# Side-chain replacements in a nanobody designed against ribosomal protein bS6

The target is small ribosomal subunit protein bS6 from the Microgenomates group.

Target sequence: MILFRAMRTYELVLILKNSLSEEKRKKLLESLKKTLGSLKVAKEEILGEKALAYPIKKEKSGYYYILSLEGETISLDFEKKLTVQEDILRHLVVRKK

Starting nanobody, numbered sequentially along the chain: EVQLLESGGGEVQPGGSLRLSCAASGFTFRNYFMSWYRQAPGKQREWVSTILADPPEQYAESVKGRFTISRDNAKNTLYLQMSSLRAEDTAVYYCAKNKNPNYASTDDDTYDYWGQGTLVTVKP

Computed backbone of the complex, before any changes:
């Protein structure tokens, strides 16, 4: 039983530049995870390369991840890092619960 | 001027189906995430579904497996196919456009335009 407040669940859809190497993708993900604050990664799904409907930053395809996150809230540091990171083409943050 | 106009609401029996449409104009529709929200009487507006340009679509747990979001970029139209409808799905349904073409969230403040809504009533 959660005594004081319910845990929140988020899903993060990340679309990275497809031109990044696997090593650079892993390093970027680790850097993002360090800014999660109270959130923990419950699941990481790698969807891989998918064509984009339109080019973004000259990329015709992106490399897709879905991260399931659990905790209280998304930190300001995490949101800022998502916004300023050149290698992230698009992102979507969904609060599930 | 951005305009979002929902249609397709109505009364339906439990277990029934409806297809909602959201006609969009005044912006480059295909570049933006689009979302459906709903608001039941006396309740806060709640997120239903969000679509990027392509899969994966995202759904609230309460509608997953029953609702399908889709879009037709040539017609500038967002859709919500609803099936296996239940009394708790009774609400006014809104479409919403996000502010930033490359970022969206389920927080209301990430959307800059909302339609006027279409009422869905599932008979008890």
């Amino acid at each position: 039983m959660i005594l004081f407040r319910a845990m929140r669940t988020y899903e993060l859809v990340l679309i990275l530049k497809n031109s990044l190497s696997e090593e650079k993708r892993k390093k970027l993900l680790e850097s993002l995870k360090k800014t999660l604050g109270s959130l923990k990664v419950a699941k990481e799904e790698i969807l891989g390369e998918k064509a984009l409907a339109y080019p973004i930053k000259k990329e015709k395809s992106g490399y897709y991840y879905i991260l399931s996150l659990e905790g209280e809230t998304i930190s300001l540091d995490f949101e800022k890092k998502l916004t300023v990171q050149e290698d992230i083409l698009r992102h979507l943050v969904v609060r599930k619960k | 001027e951005v305009q979002l106009l929902e249609s397709g609401g109505g009364e339906v029996q439990p277990g029934g189906s409806l297809r909602l449409s959201c006609a969009a104009s005044g912006f480059t529709f295909r570049n933006y995430f689009m979302s459906w929200y709903r608001q039941a009487p006396g309740k806060q507006r709640e997120w239903v579904s969000t679509i990027l340009a392509d899969p994966p679509e995202q759904y609230a747990e309460s509608v997953k497996g029953r609702f399908t979001i889709s879009r037709d970029n040539a017609k500038n139209t967002l859709y919500l196919q609803m099936s296996s409808l239940r009394a708790e799905d009774t609400a006014v349904y809104y479409c919403a456009k996000n502010k930033n073409p490359n970022y969206a969230s389920t927080d209301d403040d990430t959307y800059d335009y909302w339609g006027q809504g279409t009422l869905v009533t599932v008979k008890p």

All structures and binding effects described here are computed predictions rather than measurements.

## P101W

In the starting nanobody, P101 of CDR3 makes a backbone hydrogen bond to target R90. Replacing it with tryptophan leaves computed binding about the same. W101 keeps the bond and reaches target I56, but binder N102 and S105 lose their packing against target R90 and V93, respectively, which may offset the addition. The starting design remains the parent sequence.

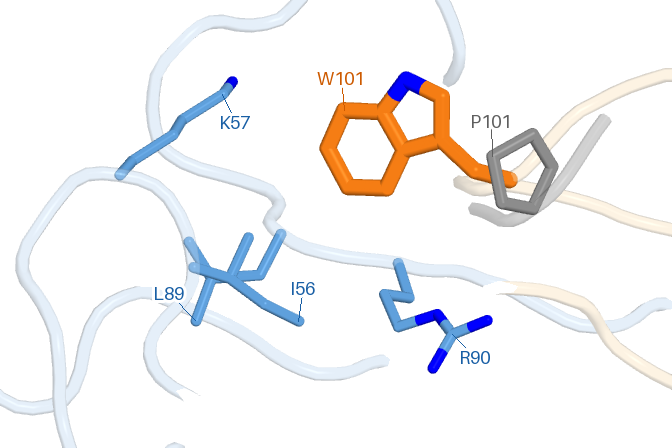
P101W with target I56, K57, L89 and R90, showing the old side chain in gray, the new one in orange and target residues in blue. The close-ups each come from a single predicted structure, whose polar contacts are dashed; the discussion ignores those that don't recur across predictions.

## Y103N

The CDR3 residue Y103, which rests against H91 on a target strand, becomes asparagine. The replacement is computed to be neutral and is not kept. N103 still touches H91 and adds a hydrogen bond to it, while binder S105 loses contact with target V93. An aromatic ring appears dispensable here.

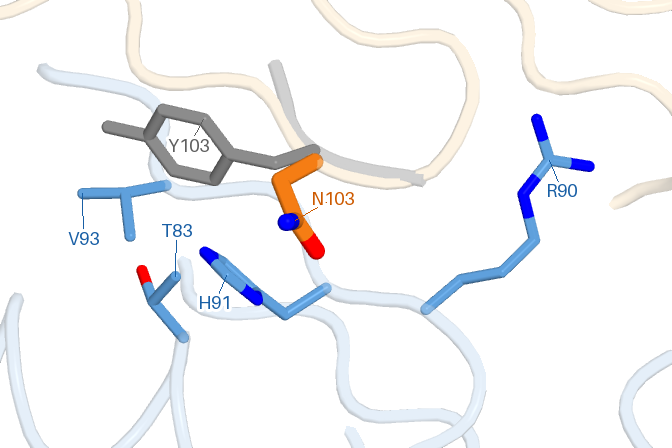
Y103N with target T83, R90, H91 and V93.

## T106G

T106 in CDR3 pairs its backbone with that of target V93, touches V94 and hydrogen bonds to the R95 backbone. With glycine in its place, there is no clear predicted gain or loss, and the parent sequence stands. G106 retains only the backbone pairing, suggesting that the threonine side chain contributes little. Nearby, binder Y103 meets target T83 and binder S105 loses contact with target V93.

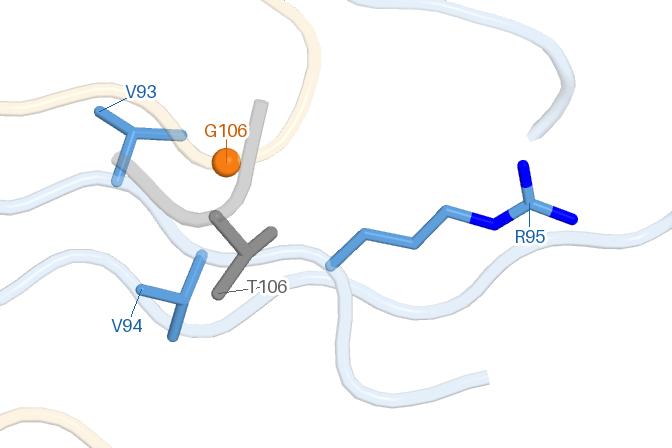
T106G beside target V93, V94 and R95.

## R30Y

This variant puts tyrosine in place of R30, a CDR1 residue that only grazes Y54 in a target loop. Computed binding hardly moves, so arginine stays. The new ring makes fuller contact with Y54, but binder N102 loses its packing against target R90, and the two effects may cancel.

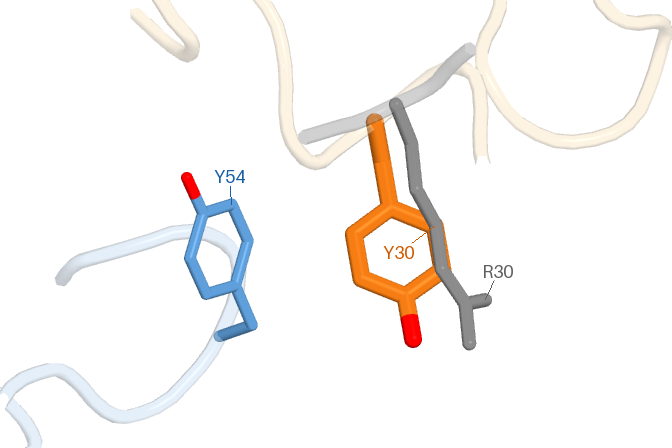
R30Y next to target Y54.

## T106D

Aspartate replaces binder T106, which lies along target V93, V94 and R95. The result is a predicted loss, and the variant is dropped. The complex cannot be modelled reliably, so no new contacts can be assigned. Since glycine is tolerated, the likelier cause is the cost of placing a charge beside nonpolar valines, rather than the removal of threonine.

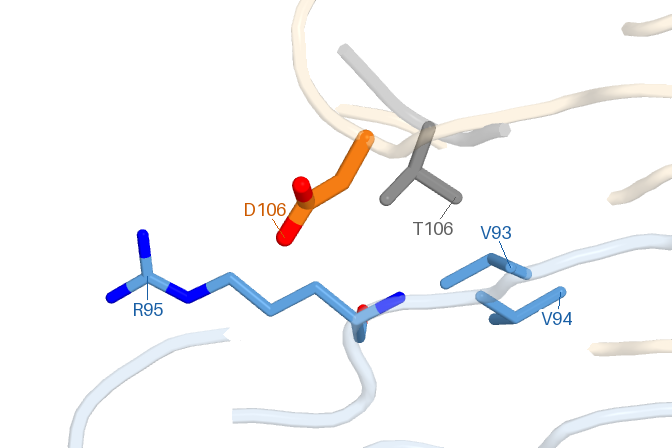
The T106D variant laid onto the parent pose, with target V93, V94 and R95.

## L52M

L52 in CDR2, which lightly brushes target V13 and I15, is changed to methionine. Predicted binding is essentially unchanged, and leucine is retained. The flexible methionine settles against target V13 and L92, while binder N102 loses its packing with target R90. Closer hydrophobic contact at this spot seems to bring no net benefit.

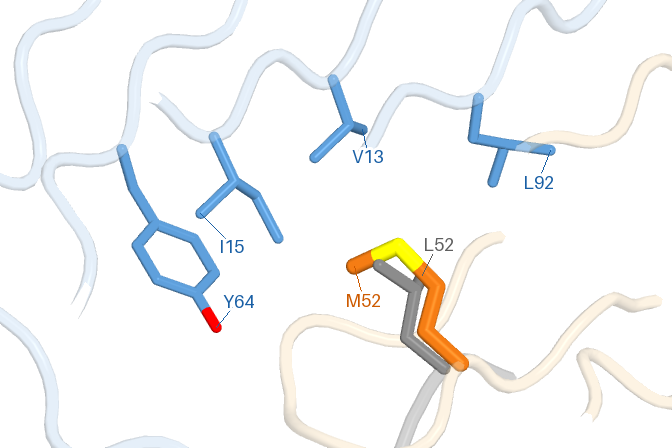
L52M among target V13, I15, Y64 and L92.

## A104Y

A104 in CDR3 forms backbone hydrogen bonds with target H91 and V93, much as adjacent strands do in a sheet. Tyrosine at this position is computed to be unfavorable and is not carried forward. No dependable binding geometry emerges for the variant. A plausible inference is that the ring does not fit where the two backbones approach so closely.

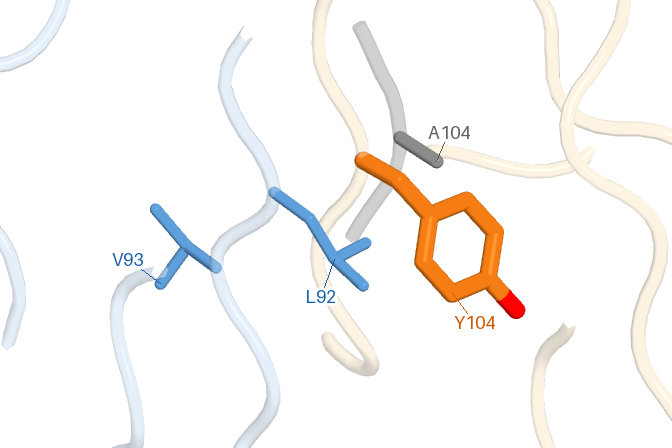
A104Y with target L92 and V93.

## Y59R

Arginine takes the place of Y59, a CDR2 residue with a backbone hydrogen bond to target K96. Computed binding stays level, leaving the parent sequence as it is. R59 makes the same bond, consistent with a contact that depends little on the side chain.

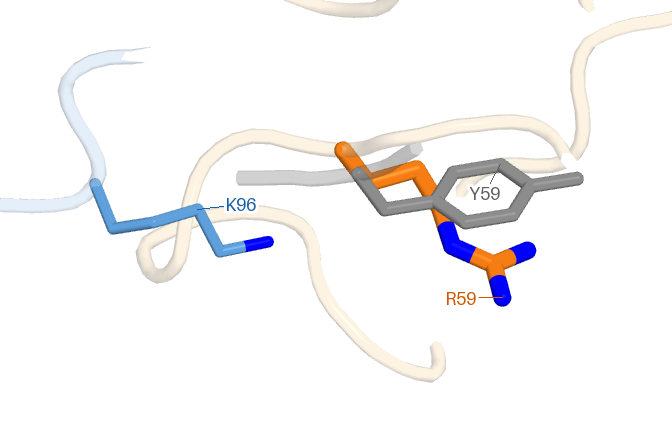
Y59R beside target K96.

## T106F

Binder T106, with its contacts to target V93, V94 and R95, now becomes phenylalanine. Computed binding goes up, and this variant becomes the parent sequence.

F106 preserves the backbone pairing with V93 and lays its ring against target Y10, I74 and V93. Burying this largely nonpolar patch, which neither threonine nor glycine fills, probably explains the improvement. Binder S105 also trades its packing with target V93 for a hydrogen bond to E79, framework W47 reaches target R95, and binder Q58 loses contact with target V94.

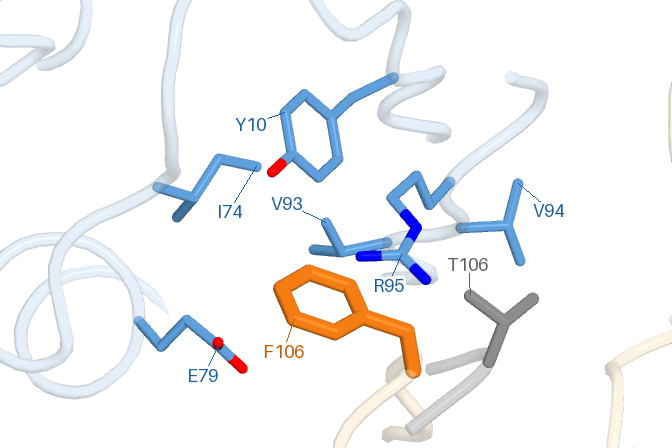
T106F with target Y10, I74, E79, V93, V94 and R95.

## P101D

In the parent carrying F106, aspartate replaces binder P101, whose contact is a backbone hydrogen bond to target R90. A large predicted loss follows, and proline stays. The variant has no trustworthy placement on the target, so contacts cannot explain the result. The earlier tolerance of tryptophan suggests that the trouble lies with aspartate itself, perhaps the cost of desolvating its charge, despite the nearby arginine.

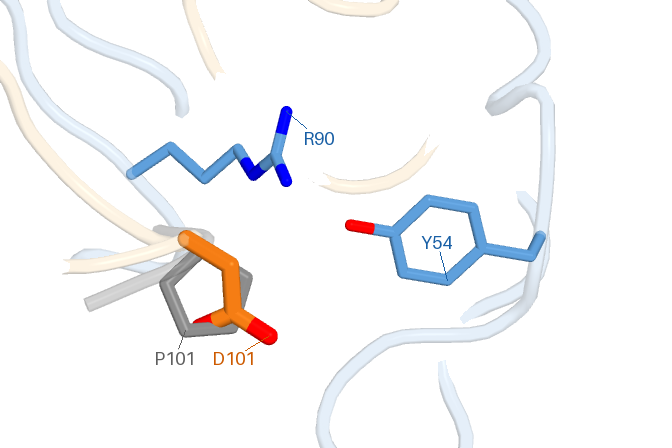
P101D near target Y54 and R90.

## P56L

P56 in CDR2 sits against target V13, L47, Y64 and I66 in the current parent. Its replacement by leucine is computed to be favorable and joins T106F in the parent sequence.

L56 touches just L47 and Y64, so a wider set of partners is not the explanation. Leucine may fit these hydrophobic side chains better, or removing proline may let the loop relax. Elsewhere, binder N102 gains a hydrogen bond to target R90, binder S105 regains contact with target V93, and binder D107 comes close to the like-charged target E79.

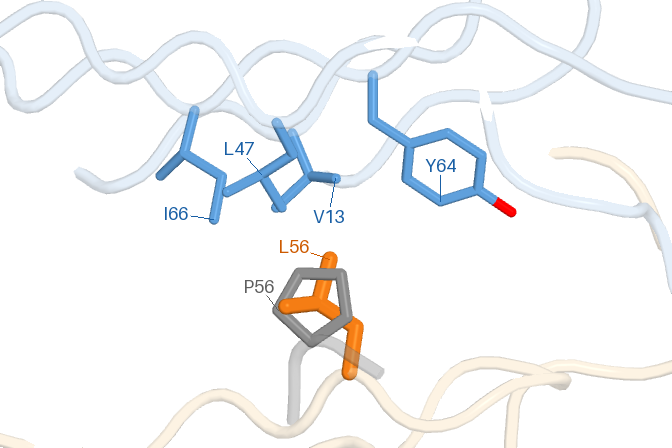
P56L with target V13, L47, Y64 and I66.

## S105V

S105 in CDR3 hydrogen bonds to E79 on a target helix and touches V93. When it becomes valine, computed binding goes down sharply, and the variant is discarded. V105 cannot make that hydrogen bond and only skims target H91 and V93. Added contacts from binder F106 to target V94 and R95 do not compensate, nor does the separation of binder D107 from target E79. The site appears to suit a small hydroxyl-bearing residue better than a branched nonpolar one.

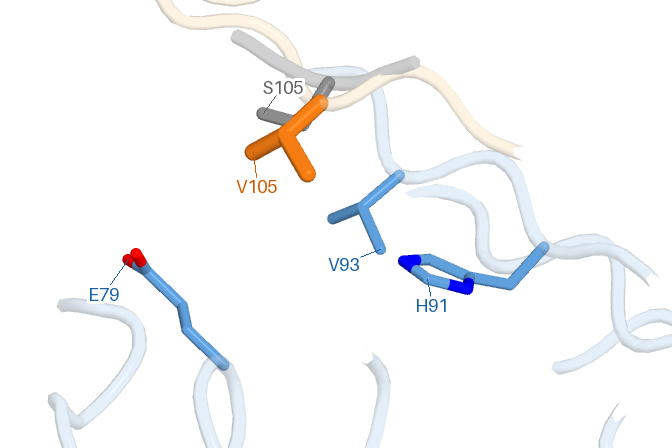
S105V with target E79, H91 and V93.

## A104Y with L56 and F106 present

Tyrosine again replaces binder A104, the backbone partner of target H91 and V93, this time in the updated parent. The predicted loss is large, and alanine is retained. Y104 pairs with target V93 and R95 instead, two residues farther along the strand. Binder N102 loses its packing with target R90 and its backbone bond to H91, and binder Q58 leaves target L92. The bulky ring seems to force CDR3 out of register.

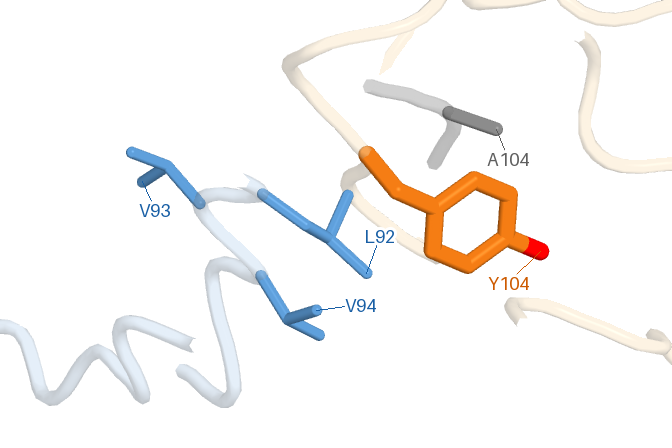
A104Y with the old binder laid onto the new pose, showing target L92, V93 and V94.

## Q58R

Q58 in CDR2, which lies against target V13 and L92, is replaced by arginine. This brings a predicted gain, and R58 enters the parent sequence. It keeps both contacts, adds target I66 and forms a salt bridge with target E11. Arginine probably suits the site because its aliphatic stem covers nonpolar strand residues while its tip reaches the acid, outweighing any repulsion from nearby target K96.

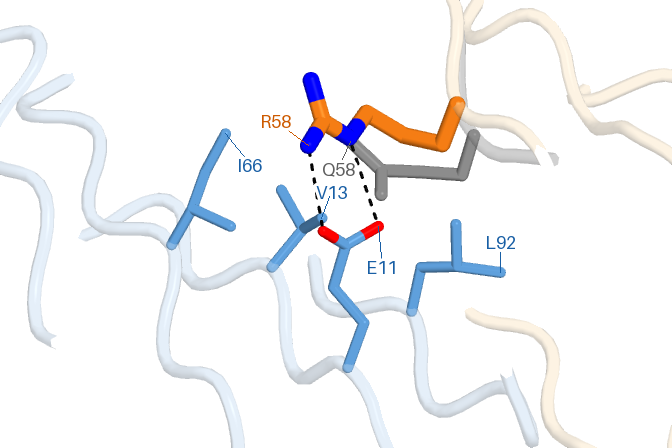
Q58R with target E11, V13, I66 and L92.

## F106Y

Binder F106, which contacts target Y10, I74 and V93, becomes tyrosine. The replacement is computed to be about neutral, so phenylalanine stays. Y106 preserves those contacts and the backbone pairing, touches target E79 and hydrogen bonds to the I74 backbone. The ring likely supplies the benefit, with the new bond merely repaying the cost of removing the hydroxyl from water.

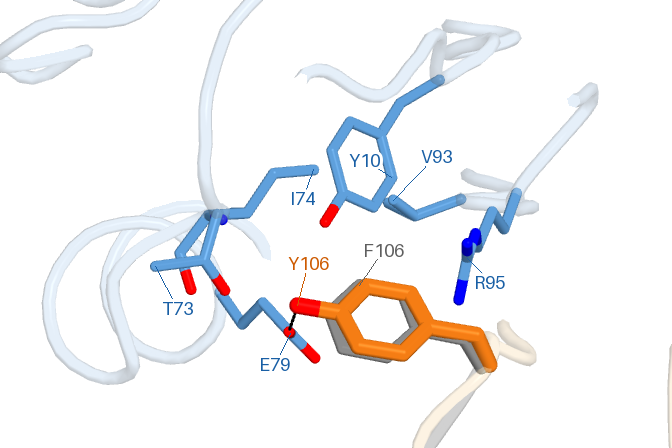
F106Y with target Y10, T73, I74, E79, V93 and R95.

## D107T

Threonine replaces D107 of CDR3, whose negative charge lies close to target E79. Computed binding shows little change, and the parent sequence is kept. T107 removes the like-charge pairing and scarcely reaches E79, suggesting that the repulsion is mild. Binder D54 gains a hydrogen bond to target Y64, while binder S105 loses its packing with target V93.

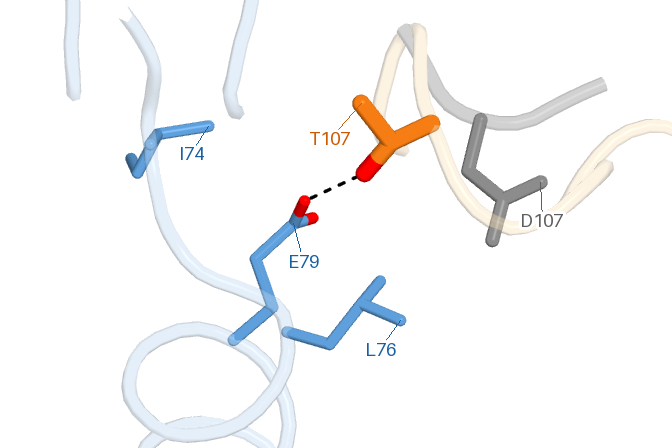
D107T near target I74, L76 and E79.

## P56L, Q58R and T106F together

The best design overall carries P56L, Q58R and T106F, and shows a large predicted gain over the starting nanobody, with a confidently modelled interface.

Final sequence: EVQLLESGGGEVQPGGSLRLSCAASGFTFRNYFMSWYRQAPGKQREWVSTILADPLERYAESVKGRFTISRDNAKNTLYLQMSSLRAEDTAVYYCAKNKNPNYASFDDDTYDYWGQGTLVTVKP

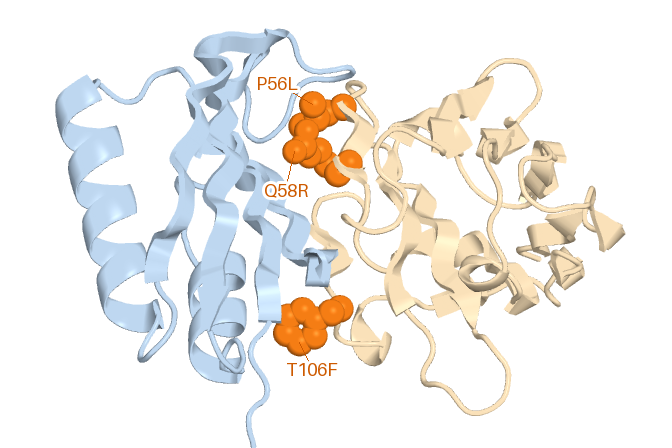
The whole final complex, with the target in pale blue, the binder in pale orange and side chains that differ from the start as orange spheres.

The predictions favor a binder whose CDR3 backbone, at positions 102, 104 and 106, pairs with target H91 and V93. Along this segment they prefer a small residue such as alanine at 104, serine at 105 to bond with target E79, and an aromatic ring at 106 against target Y10, I74 and V93.

In CDR2, they favor leucine at 56 against target L47 and Y64, and arginine at 58 to cover target V13, I66 and L92 while pairing with E11. Binder F33, W47 and T50 add packing along the target strand running from R90 to K96, and binder D54 forms a salt bridge with R90, although these positions remain untested.

The replacements to avoid are tyrosine at binder position 104, valine at 105 and aspartate at 101 or 106. Those tried at 30, 52, 59, 103 and 107 leave computed binding about the same, even where they add a contact.